# Redesigning an Antibody Fv Against Acyl Carrier Protein

The target was a gammaproteobacterial acyl carrier protein, a small helical protein that carries growing fatty acid chains. The binder was an antibody Fv, one heavy-chain and one light-chain variable domain, each numbered sequentially from its first residue.

Target sequence: MNSYEQSYQQTLQQLKEKLIELFELEEAELVADARLYQDLDIDSIDTVDLMVELKKHIGKDLSPKLFKDARTIDDVVKIIVEI

Starting binder: VH: QVQLVQSGAEVKKPGSSVKVSCKASGGKFNTKDISWVRQAPGQGLEWMGGITGSYGTANYAQKFQGRVTITADESTSTAYMELSSLRSEDTAVYYCARLLYRRRADTGRPIVALTIWGQGTTVTVSS VL: QSALTQPASVSASPGQSITISCTGTSSNIGGYAGVSWYQQHPGKAPKLLIFDDSRRSSGVSHRFSGSKSGNTASLTISGLQAEDEADYYCSSLASTGALVFGTGTKVTVL

In silico complex, binder last:
């Protein structure tokens, strides 16, 4: 597994853990192509809350505006990894 | 990952009751979202009932209404299913499973799935 | 409450694709709730494959796909492998609040 894939998988796992913790989601529904709003009932306010909590574990600037166009779990992970 | 671990096999006489336990292991989650499904030998899956997460109220299949009681003890992370007035046709494997229940944000239609299953408990009813 | 209707058995050779149908009514599959699909190997508990008609559960191979049209849902297994030999069940929530299972389909890999 190359460095990018390793970062992607680590970030995905961290994101999934916070999604379960904050929104009581099930592991089964947390796949990369899951749509934040339609599939997981996560709106833009929820996304801000998520980034605030995730920032505590990830040493990157997770400004909410970076995620304004994110639609899926995959979108969020890619944005974080590429910061 | 969370696992559901069920109590051991039971051999029962007709007319008696059986109480099967289902304990969450390897994590913490709300046992109020546990459904019970049985499978007679060589047969398909049959839903018996469960507790919906929204109201904490047990809901039972009509076939079992009056004979089944589903409860949970959150302090021990354990759900229970008790089936009374046992008959030979109650011989089956009994599964607990965690219920995912949510409504789609876009349509309001239910999303339902049994996401994690216990290993099953064999109950044999014979005279 | 009536079980959802599935074919009793389906068989194919390794590498082929199969489709399993699941037919219900407007009060469950056709108008009320999404369909979930489960795989059960002999002596084992069922495992969730697909929910909400077409969403793959985490960790499930992309060889499994689900769809729905009218009162009929379909599970497709592509690139059939020996380990896919199992029983398959569909399920849906009925408007009565009861969870309904299909009659089950035995898949045989030739």
């Amino acid at each position: 597994m190359n460095s990018y894939e390793q970062s992607y998988q680590q970030t995905l796992q961290q994101l999934k853990e916070k999604l379960i913790e904050l929104f009581e989601l099930e592991e089964a529904e947390l796949v990369a192509d899951a749509r934040l709003y339609q599939d997981l009932d996560i709106d833009s306010i929820d996304t801000v809350d998520l980034m605030v909590e995730l920032k505590k574990h990830i040493g990157k600037d997770l400004s909410p505006k970076l995620f304004k166009d994110a639609r899926t779990i995959d979108d969020v992970v890619k944005i974080i990894v590429e910061i | 990952q969370v696992q559901l671990v069920q109590s051991g096999a039971e051999v029962k006489k007709p007319g008696s009751s059986v109480k099967v336990s289902c304990k969450a292991s390897g994590g913490k989650f709300n046992t109020k979202d546990i459904s019970w499904v049985r499978q007679a030998p060589g047969q398909g899956l049959e839903w018996m009932g469960g507790i919906t997460g929204s109201y904490g109220t047990a809901n039972y299949a009509q076939k079992f209404q009056g004979r089944v009681t589903i409860t949970a003890d959150e302090s021990t992370s354990t759900a229970y299913m008790e089936l009374s007035s046992l008959r030979s046709e109650d011989t089956a494997v009994y599964y607990c499973a965690r219920l995912l229940y949510r409504r789609r944000a876009d349509t309001g239609r239910p999303i339902v799935a049994l996401t994690i299953w216990g290993q099953g408990t064999t109950v044999t009813v014979s005279s | 409450q009536s079980a959802l209707t599935q074919p009793a058995s389906v068989s194919a050779s390794p590498g082929q694709s199969i489709t399993i149908s699941c037919t219900g009514t407007s009060s469950n599959i056709g108008g009320y709730a999404g369909v979930s699909w489960y795989q059960q190997h002999p002596g084992k508990a069922p495992k969730l494959l697909i929910f909400d008609d077409s969403r793959r559960s985490s960790g499930v191979s992309h060889r499994f796909s689900g769809s729905k049209s009218g009162n009929t849902a379909s599970l497709t297994i592509s690139g059939l492998q020996a380990e896919d030999e199992a029983d398959y069940y569909c399920s849906s929530l009925a408007s009565t609040g009861a969870l309904v299972f299909g009659t089950g389909t035995k898949v045989t890999v030739l």

Every structure and every binding effect described here was computed; none was measured in a laboratory.

The site on the target was strongly acidic. In the starting model, target residues E26, E29, D39 and D41 lay along it, with A28, Y37 and L40 offering less polar surface between them. The binder met it mainly with its third heavy-chain loop, CDR-H3, and its second light-chain loop, CDR-L2. Heavy-chain R98 and R102 formed salt bridges with E26 and E29, and light-chain R55 formed one with D39. Heavy-chain L100, A105 and T115 and light-chain F51 and S58 filled in around them. Each candidate below was built on the baseline, the best design up to that point.

## 1. Heavy-chain R102H + light-chain S58D

In the baseline, R102 in CDR-H3 formed a salt bridge with target E29, bonded to the backbone of D39 and packed against L40. S58 in CDR-L2 paired with A28, backbone to backbone.

This candidate was predicted to diminish binding greatly, so the baseline stayed. The model gave no reliable placement for either new residue. One likely factor is charge: histidine is mostly neutral at neutral pH, making it a weaker partner for E29 than arginine.

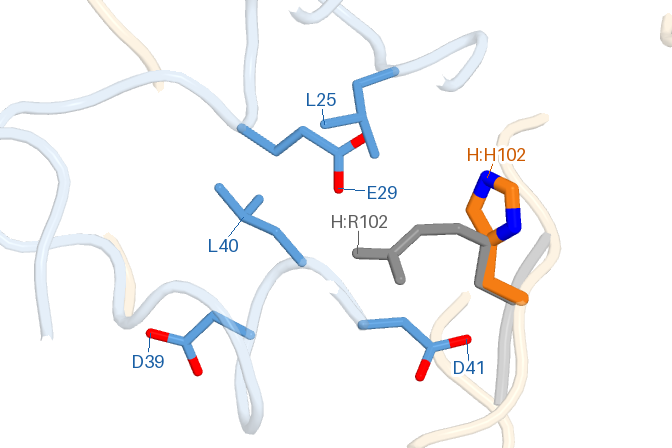
Heavy-chain R102H near target E29, D39 and L40, with the old side chain in gray, the new one in orange and the target's residues in blue. Only one of the repeated predictions is pictured each time, with dashes for its possible hydrogen bonds; the text follows the consensus of the predictions, so the two can differ.

## 2. Heavy-chain R98Y + light-chain S57E

R98 in CDR-H3 packed against target E26 and formed a salt bridge with it. S57 in CDR-L2 only grazed A28 and V31.

The predicted effect was strongly negative, and the baseline was kept. No dependable new contacts could be read from the model. Tyrosine carries no charge to pair with E26, which may have contributed, though S57E changed at the same time.

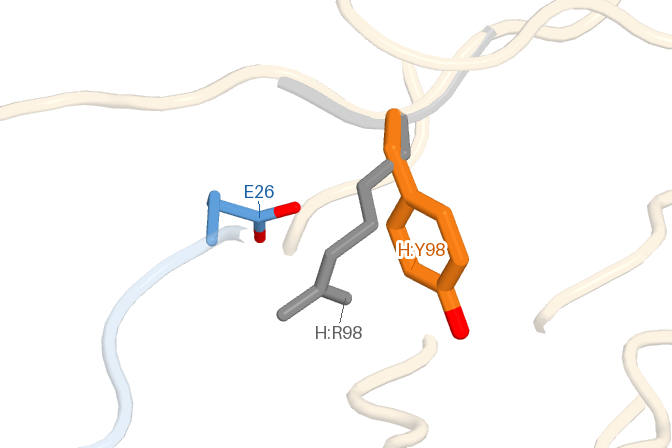
Heavy-chain R98Y beside target E26.

## 3. Heavy-chain T115S + light-chain S58L

T115, late in CDR-H3, made a hydrogen bond to target E26 and packed against A28. S58 met A28 from the light-chain side through its backbone.

The modelled interaction became much weaker, and the baseline was unchanged. The new side chains could not be placed with confidence. The contacts do not explain the result: serine keeps threonine's hydroxyl, and leucine still has a backbone to pair with A28.

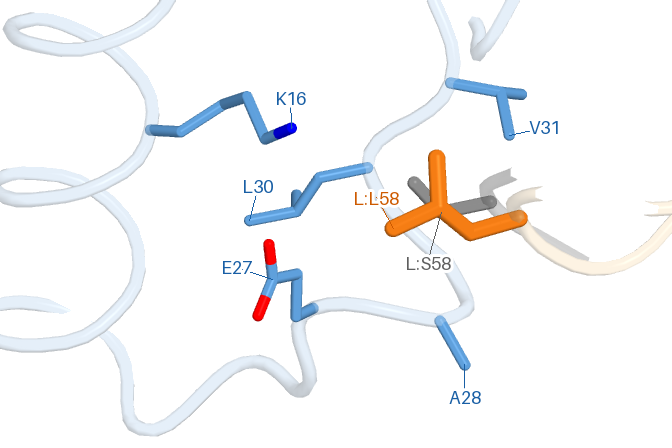
Light-chain S58L among target K16, E27, A28, L30 and V31.

## 4. Heavy-chain R102K + heavy-chain T115D + light-chain R55E

R102 bridged target E29 and reached D39 and L40, while T115 touched E26 and A28. Light-chain R55 formed a salt bridge with D39 and bonded to the backbones of E29 and D39.

This candidate was expected to hurt binding badly, and the baseline stood. Its interface was not resolved reliably. R102K preserved a positive charge, but the other two substitutions put acids beside an acidic surface, where repulsion is the probable problem.

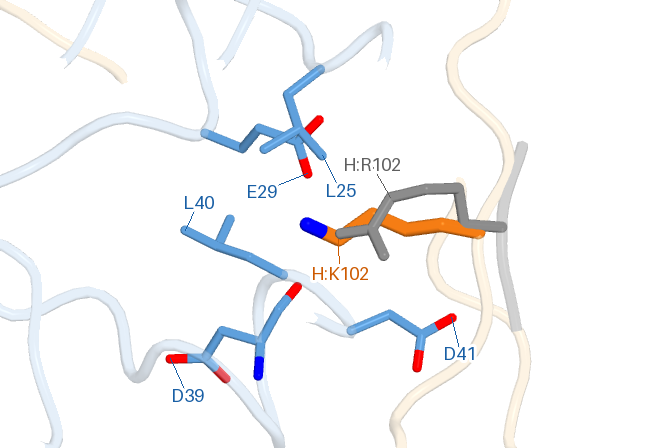
Heavy-chain R102K near target E29, D39, L40 and D41.

## 5. Heavy-chain L100K + light-chain S58A

L100 in CDR-H3 packed against target E26. S58 held its backbone pairing with A28.

Binding was predicted to fall sharply, leaving the baseline in place. Neither replacement had a trustworthy position in the model. The result is not obvious from the contacts, since lysine might have been attracted to E26 and alanine is close to serine in size.

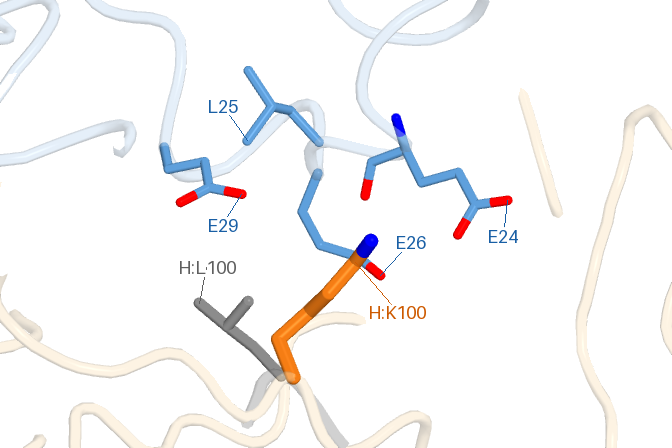
Heavy-chain L100K near target E24, L25, E26 and E29.

## 6. Heavy-chain L100I + heavy-chain R102M + light-chain S57K

L100 packed against target E26, R102 bridged E29 and reached D39 and L40, and S57 made only slight contact with A28 and V31.

The predicted effect was negative, and large. The baseline carried on, and the candidate's own contacts remained uncertain. Methionine is uncharged and cannot replace R102's salt bridge, a plausible contributor, but the three substitutions were not separated.

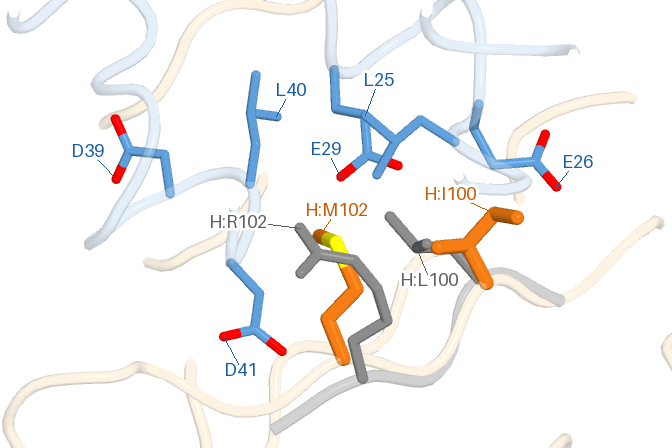
Heavy-chain L100I and R102M near target E26, E29, D39 and L40.

## 7. Heavy-chain R104F + heavy-chain A105S + light-chain S57G

R104 in CDR-H3 sat close to target R35, a pairing of like charges. Its neighbor A105 packed against Y37 and D41, and S57 lay at the edge of A28 and V31.

The modelled interaction again weakened greatly, and the baseline held. The model did not settle where the new residues would sit. The contacts give no clear reason, because removing R104's charge also removed an apparent repulsion.

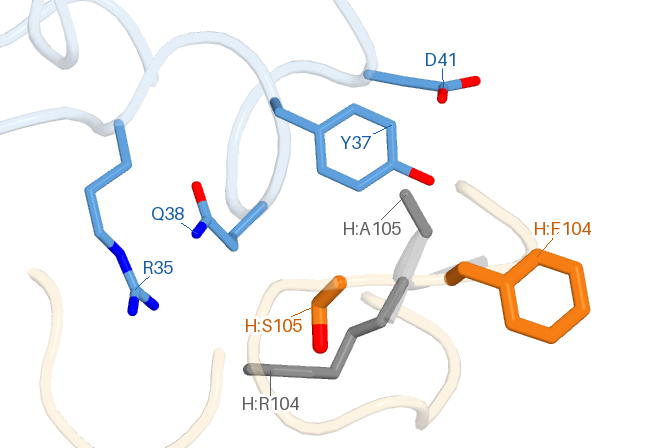
Heavy-chain R104F and A105S near target R35, Y37, Q38 and D41.

## 8. Heavy-chain R98I + light-chain S57V

R98 formed its salt bridge with target E26, and S57 lightly approached A28 and V31.

This candidate was predicted to diminish binding by a wide margin and was not carried forward. No firm contacts emerged for the new pair. As with tyrosine at this position, isoleucine cannot form a salt bridge with E26, which probably counted against it.

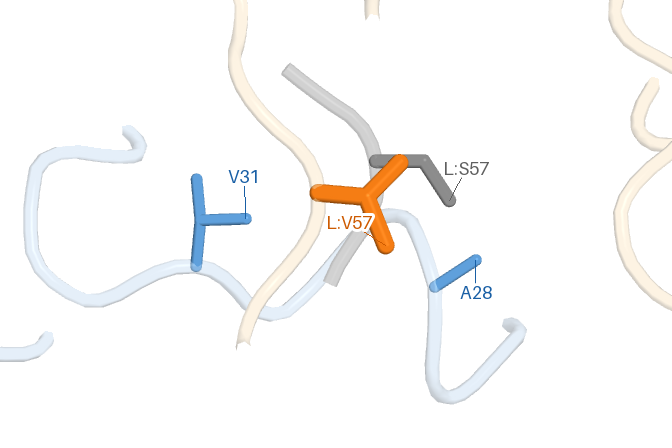
Light-chain S57V near target A28 and V31.

## 9. Heavy-chain T107S + heavy-chain T115V

T107 in CDR-H3 had no steady contact with the target. T115 made a hydrogen bond to target E26 and packed against A28.

The candidate was predicted to boost binding, and it became the new baseline. S107 still made no steady contact, while V115 packed against both E26 and A28 without the hydrogen bond. Valine's apolar side chain may suit the small, apolar A28 better, although T107S could also have played a part.

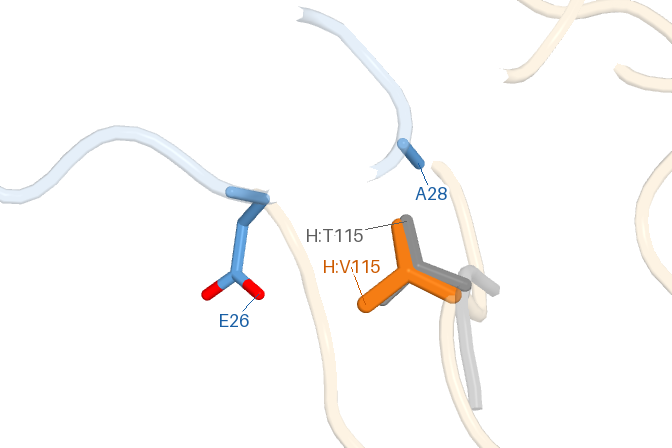
Heavy-chain T115V against target E26 and A28.

## 10. Heavy-chain R102N + light-chain S58I

In the new baseline, R102 kept its salt bridge with target E29, and S58 kept its backbone pairing with A28.

Binding was expected to suffer heavily, so the baseline remained. The new contacts could not be assigned with any confidence. Asparagine is polar but neutral, and the loss of the charge pairing with E29 is a likely part of the cause.

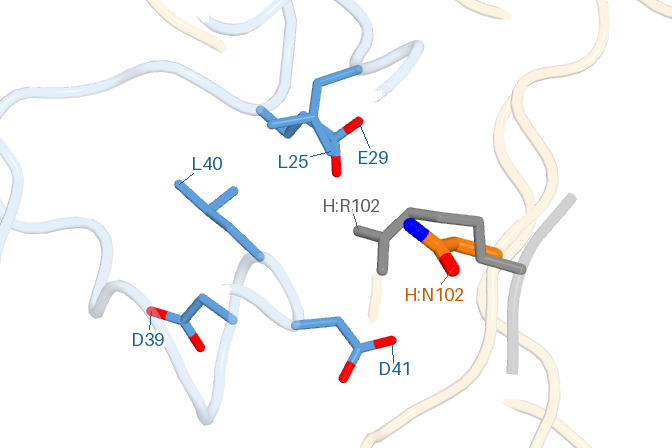
Heavy-chain R102N near target E29, D39, L40 and D41.

## 11. Heavy-chain A105K + heavy-chain V112F

A105 packed against target Y37. V112, further along CDR-H3, had no steady contact.

The modelled interaction grew stronger, and this candidate became the baseline. K105 formed salt bridges with D43 and D46, packed against D41, and bonded to D41 through both its backbone and its side chain. F112 still touched nothing steadily. Elsewhere, R102 gained a salt bridge with D41. A long, positive side chain facing several acids is the probable source of the gain, though V112F was not tested apart from it.

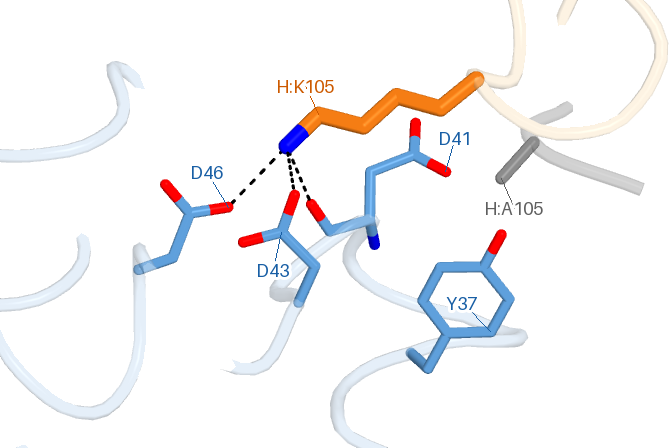
Heavy-chain A105K reaching toward target Y37, D41, D43 and D46.

## 12. Heavy-chain Y55D + heavy-chain R109T + light-chain D53V

None of these residues had steady contact with the target. Y55 sat in CDR-H2, R109 in CDR-H3 and D53 in CDR-L2.

The predicted effect was positive, and the candidate replaced the baseline. The new residues made no steady contacts either, and light-chain R55 lost a salt bridge with target E29. The contacts therefore do not explain the improvement, nor show which substitution mattered.

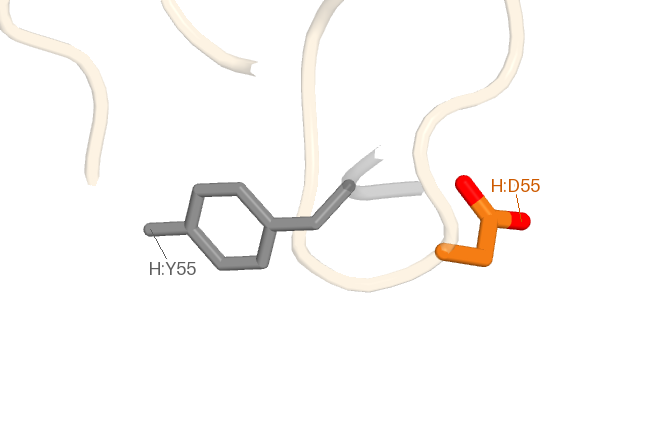
Heavy-chain Y55D, with no target residue close enough to be drawn.

## 13. Heavy-chain D106P + light-chain F51Y

D106 in CDR-H3 packed against target Y37. F51, a framework residue, packed against E29.

Binding was predicted to drop steeply, and the baseline was retained. P106 lost its contact with Y37, while Y51 still packed against E29. Neighboring K105 also lost its salt bridge with D43 and its side-chain bond to the backbone of D41. Those losses of charged and polar contact probably contributed.

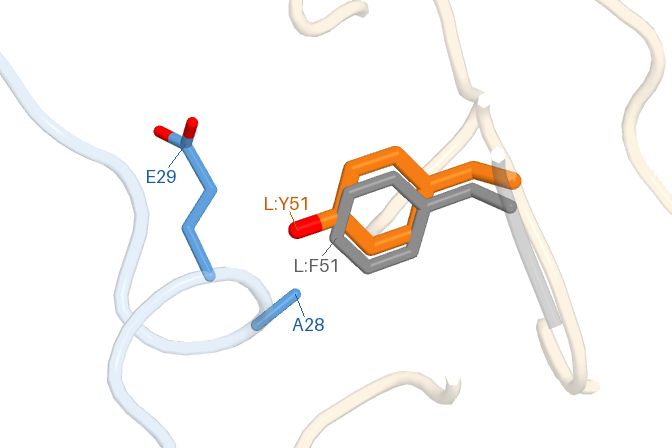
Light-chain F51Y near target A28 and E29.

## 14. Heavy-chain R103N + light-chain S58G

R103 in CDR-H3 came only marginally close to target D41. S58 paired with A28 through its backbone and packed against it.

The candidate was expected to hurt binding severely, and the baseline persisted. The whole binder shifted, and neither new residue held a steady contact. R104 gained a salt bridge with D39 but moved near the like-charged R35, while R102 lost its salt bridge with D41. The new contacts apparently did not compensate for the old.

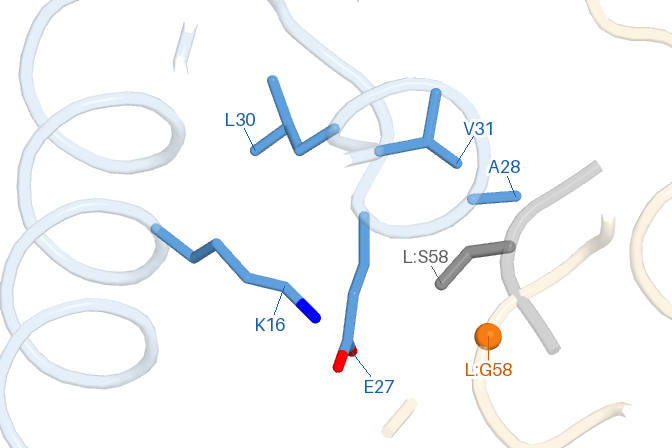
Light-chain S58G among target K16, E27, A28, L30 and V31.

## 15. Heavy-chain R102D + heavy-chain R104F

R102 now bridged both E29 and D41 on the target and bonded to the backbone of D39. R104 made only faint contact with Q38 and D41.

The modelled interaction became far weaker, so the baseline did not change. The replacements had no well-defined positions. Aspartate reverses the charge at position 102, so repulsion from E29 and D41 is a likely reason, with R104F a possible second influence.

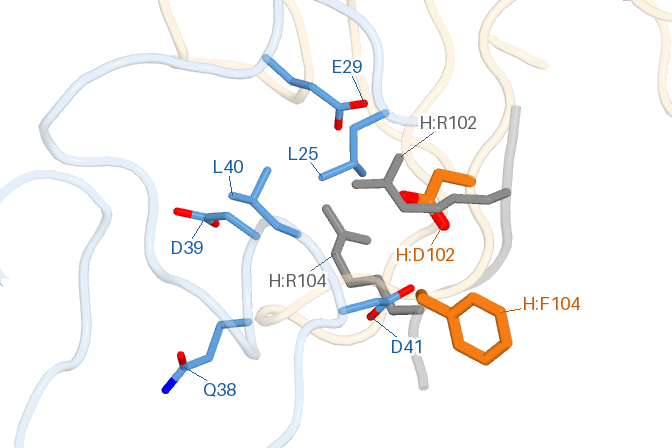
Heavy-chain R102D and R104F near target E29, Q38, D39 and D41.

## 16. Heavy-chain K105T + light-chain F51T

K105 formed salt bridges with target D43 and D46, bonded to D41 and packed against Y37 and D41. F51 packed against E29.

This candidate was predicted to diminish binding drastically, and the baseline was kept. The model offered no secure view of the new contacts. Threonine is short and neutral, so it could not maintain K105's salt bridges, though F51T may also have mattered.

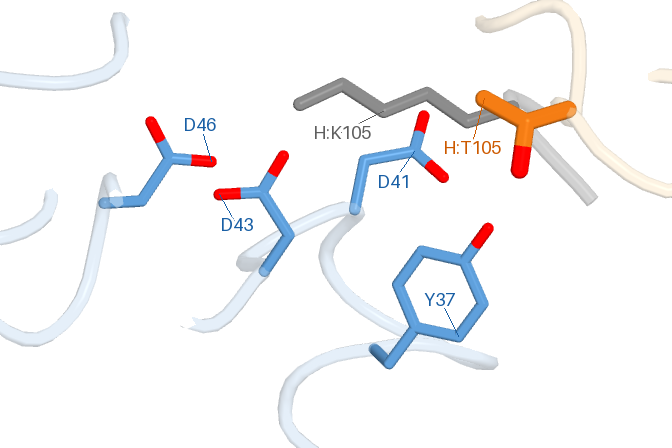
Heavy-chain K105T near target Y37, D41, D43 and D46.

## 17. Heavy-chain K105R + heavy-chain F112V + light-chain R55Y

K105 held its network with target D41, D43 and D46. F112 had no steady contact, and light-chain R55 bonded to D39 through a salt bridge and a backbone contact.

The predicted effect was strongly negative, and the baseline survived. R105 bridged D41 but not D43 or D46, and paired with Q38, backbone to backbone. Y55 packed against V31 instead of meeting D39, and R102 lost its salt bridge with D41. The net loss of charge pairing is the probable reason, shared among substitutions that were not separated.

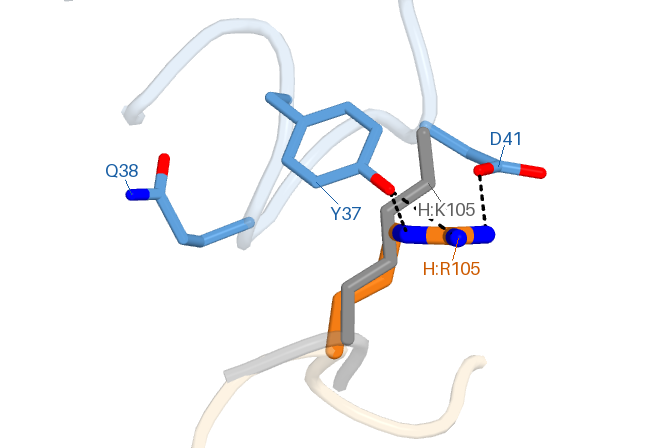
Heavy-chain K105R near target Y37, Q38 and D41.

## The final design

The best design was the twelfth candidate. It carried heavy-chain Y55D, A105K, T107S, R109T, V112F and T115V, plus light-chain D53V, and was predicted to bind far better than the starting binder.

Final binder: VH: QVQLVQSGAEVKKPGSSVKVSCKASGGKFNTKDISWVRQAPGQGLEWMGGITGSDGTANYAQKFQGRVTITADESTSTAYMELSSLRSEDTAVYYCARLLYRRRKDSGTPIFALVIWGQGTTVTVSS VL: QSALTQPASVSASPGQSITISCTGTSSNIGGYAGVSWYQQHPGKAPKLLIFDVSRRSSGVSHRFSGSKSGNTASLTISGLQAEDEADYYCSSLASTGALVFGTGTKVTVL

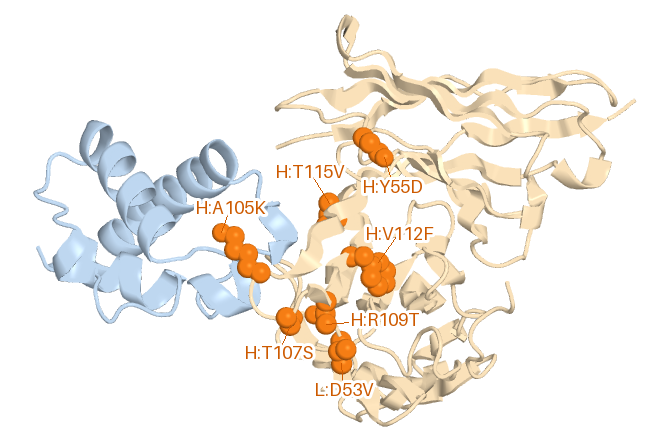
The whole final complex, with the target in pale blue, the binder in pale orange and the side chains that differ from the start as orange spheres.

## What this target wants from a binder

The predictions favor positive side chains set opposite the target's acids. Heavy-chain R98 faced E26, R102 faced E29 and D41, and light-chain R55 faced D39. Every replacement tried at these positions accompanied a large predicted loss, always alongside other substitutions. Charge alone may not suffice at heavy-chain 102, since the candidate with lysine there also fared badly, but it carried two new acids as well.

At heavy-chain 105, lysine was the favored residue, reaching D41, D43 and D46. Candidates with serine, threonine or arginine there did poorly, again in company. At heavy-chain 115, the predictions favored apolar valine against E26 and A28; candidates with serine or aspartate fell well short.

Other positions call for caution. Heavy-chain L100 and D106 and light-chain F51 and S58 are best left alone, because no candidate that changed them improved, although none of those changes was tested by itself. The same holds for light-chain S57, despite its slight contact. The things to avoid are new acids facing this acidic surface and neutral replacements for the arginines that pair with it. Finally, the gain from heavy-chain Y55D and R109T with light-chain D53V is a reminder that residues without steady contacts can still matter, for reasons the modelled interface does not reveal.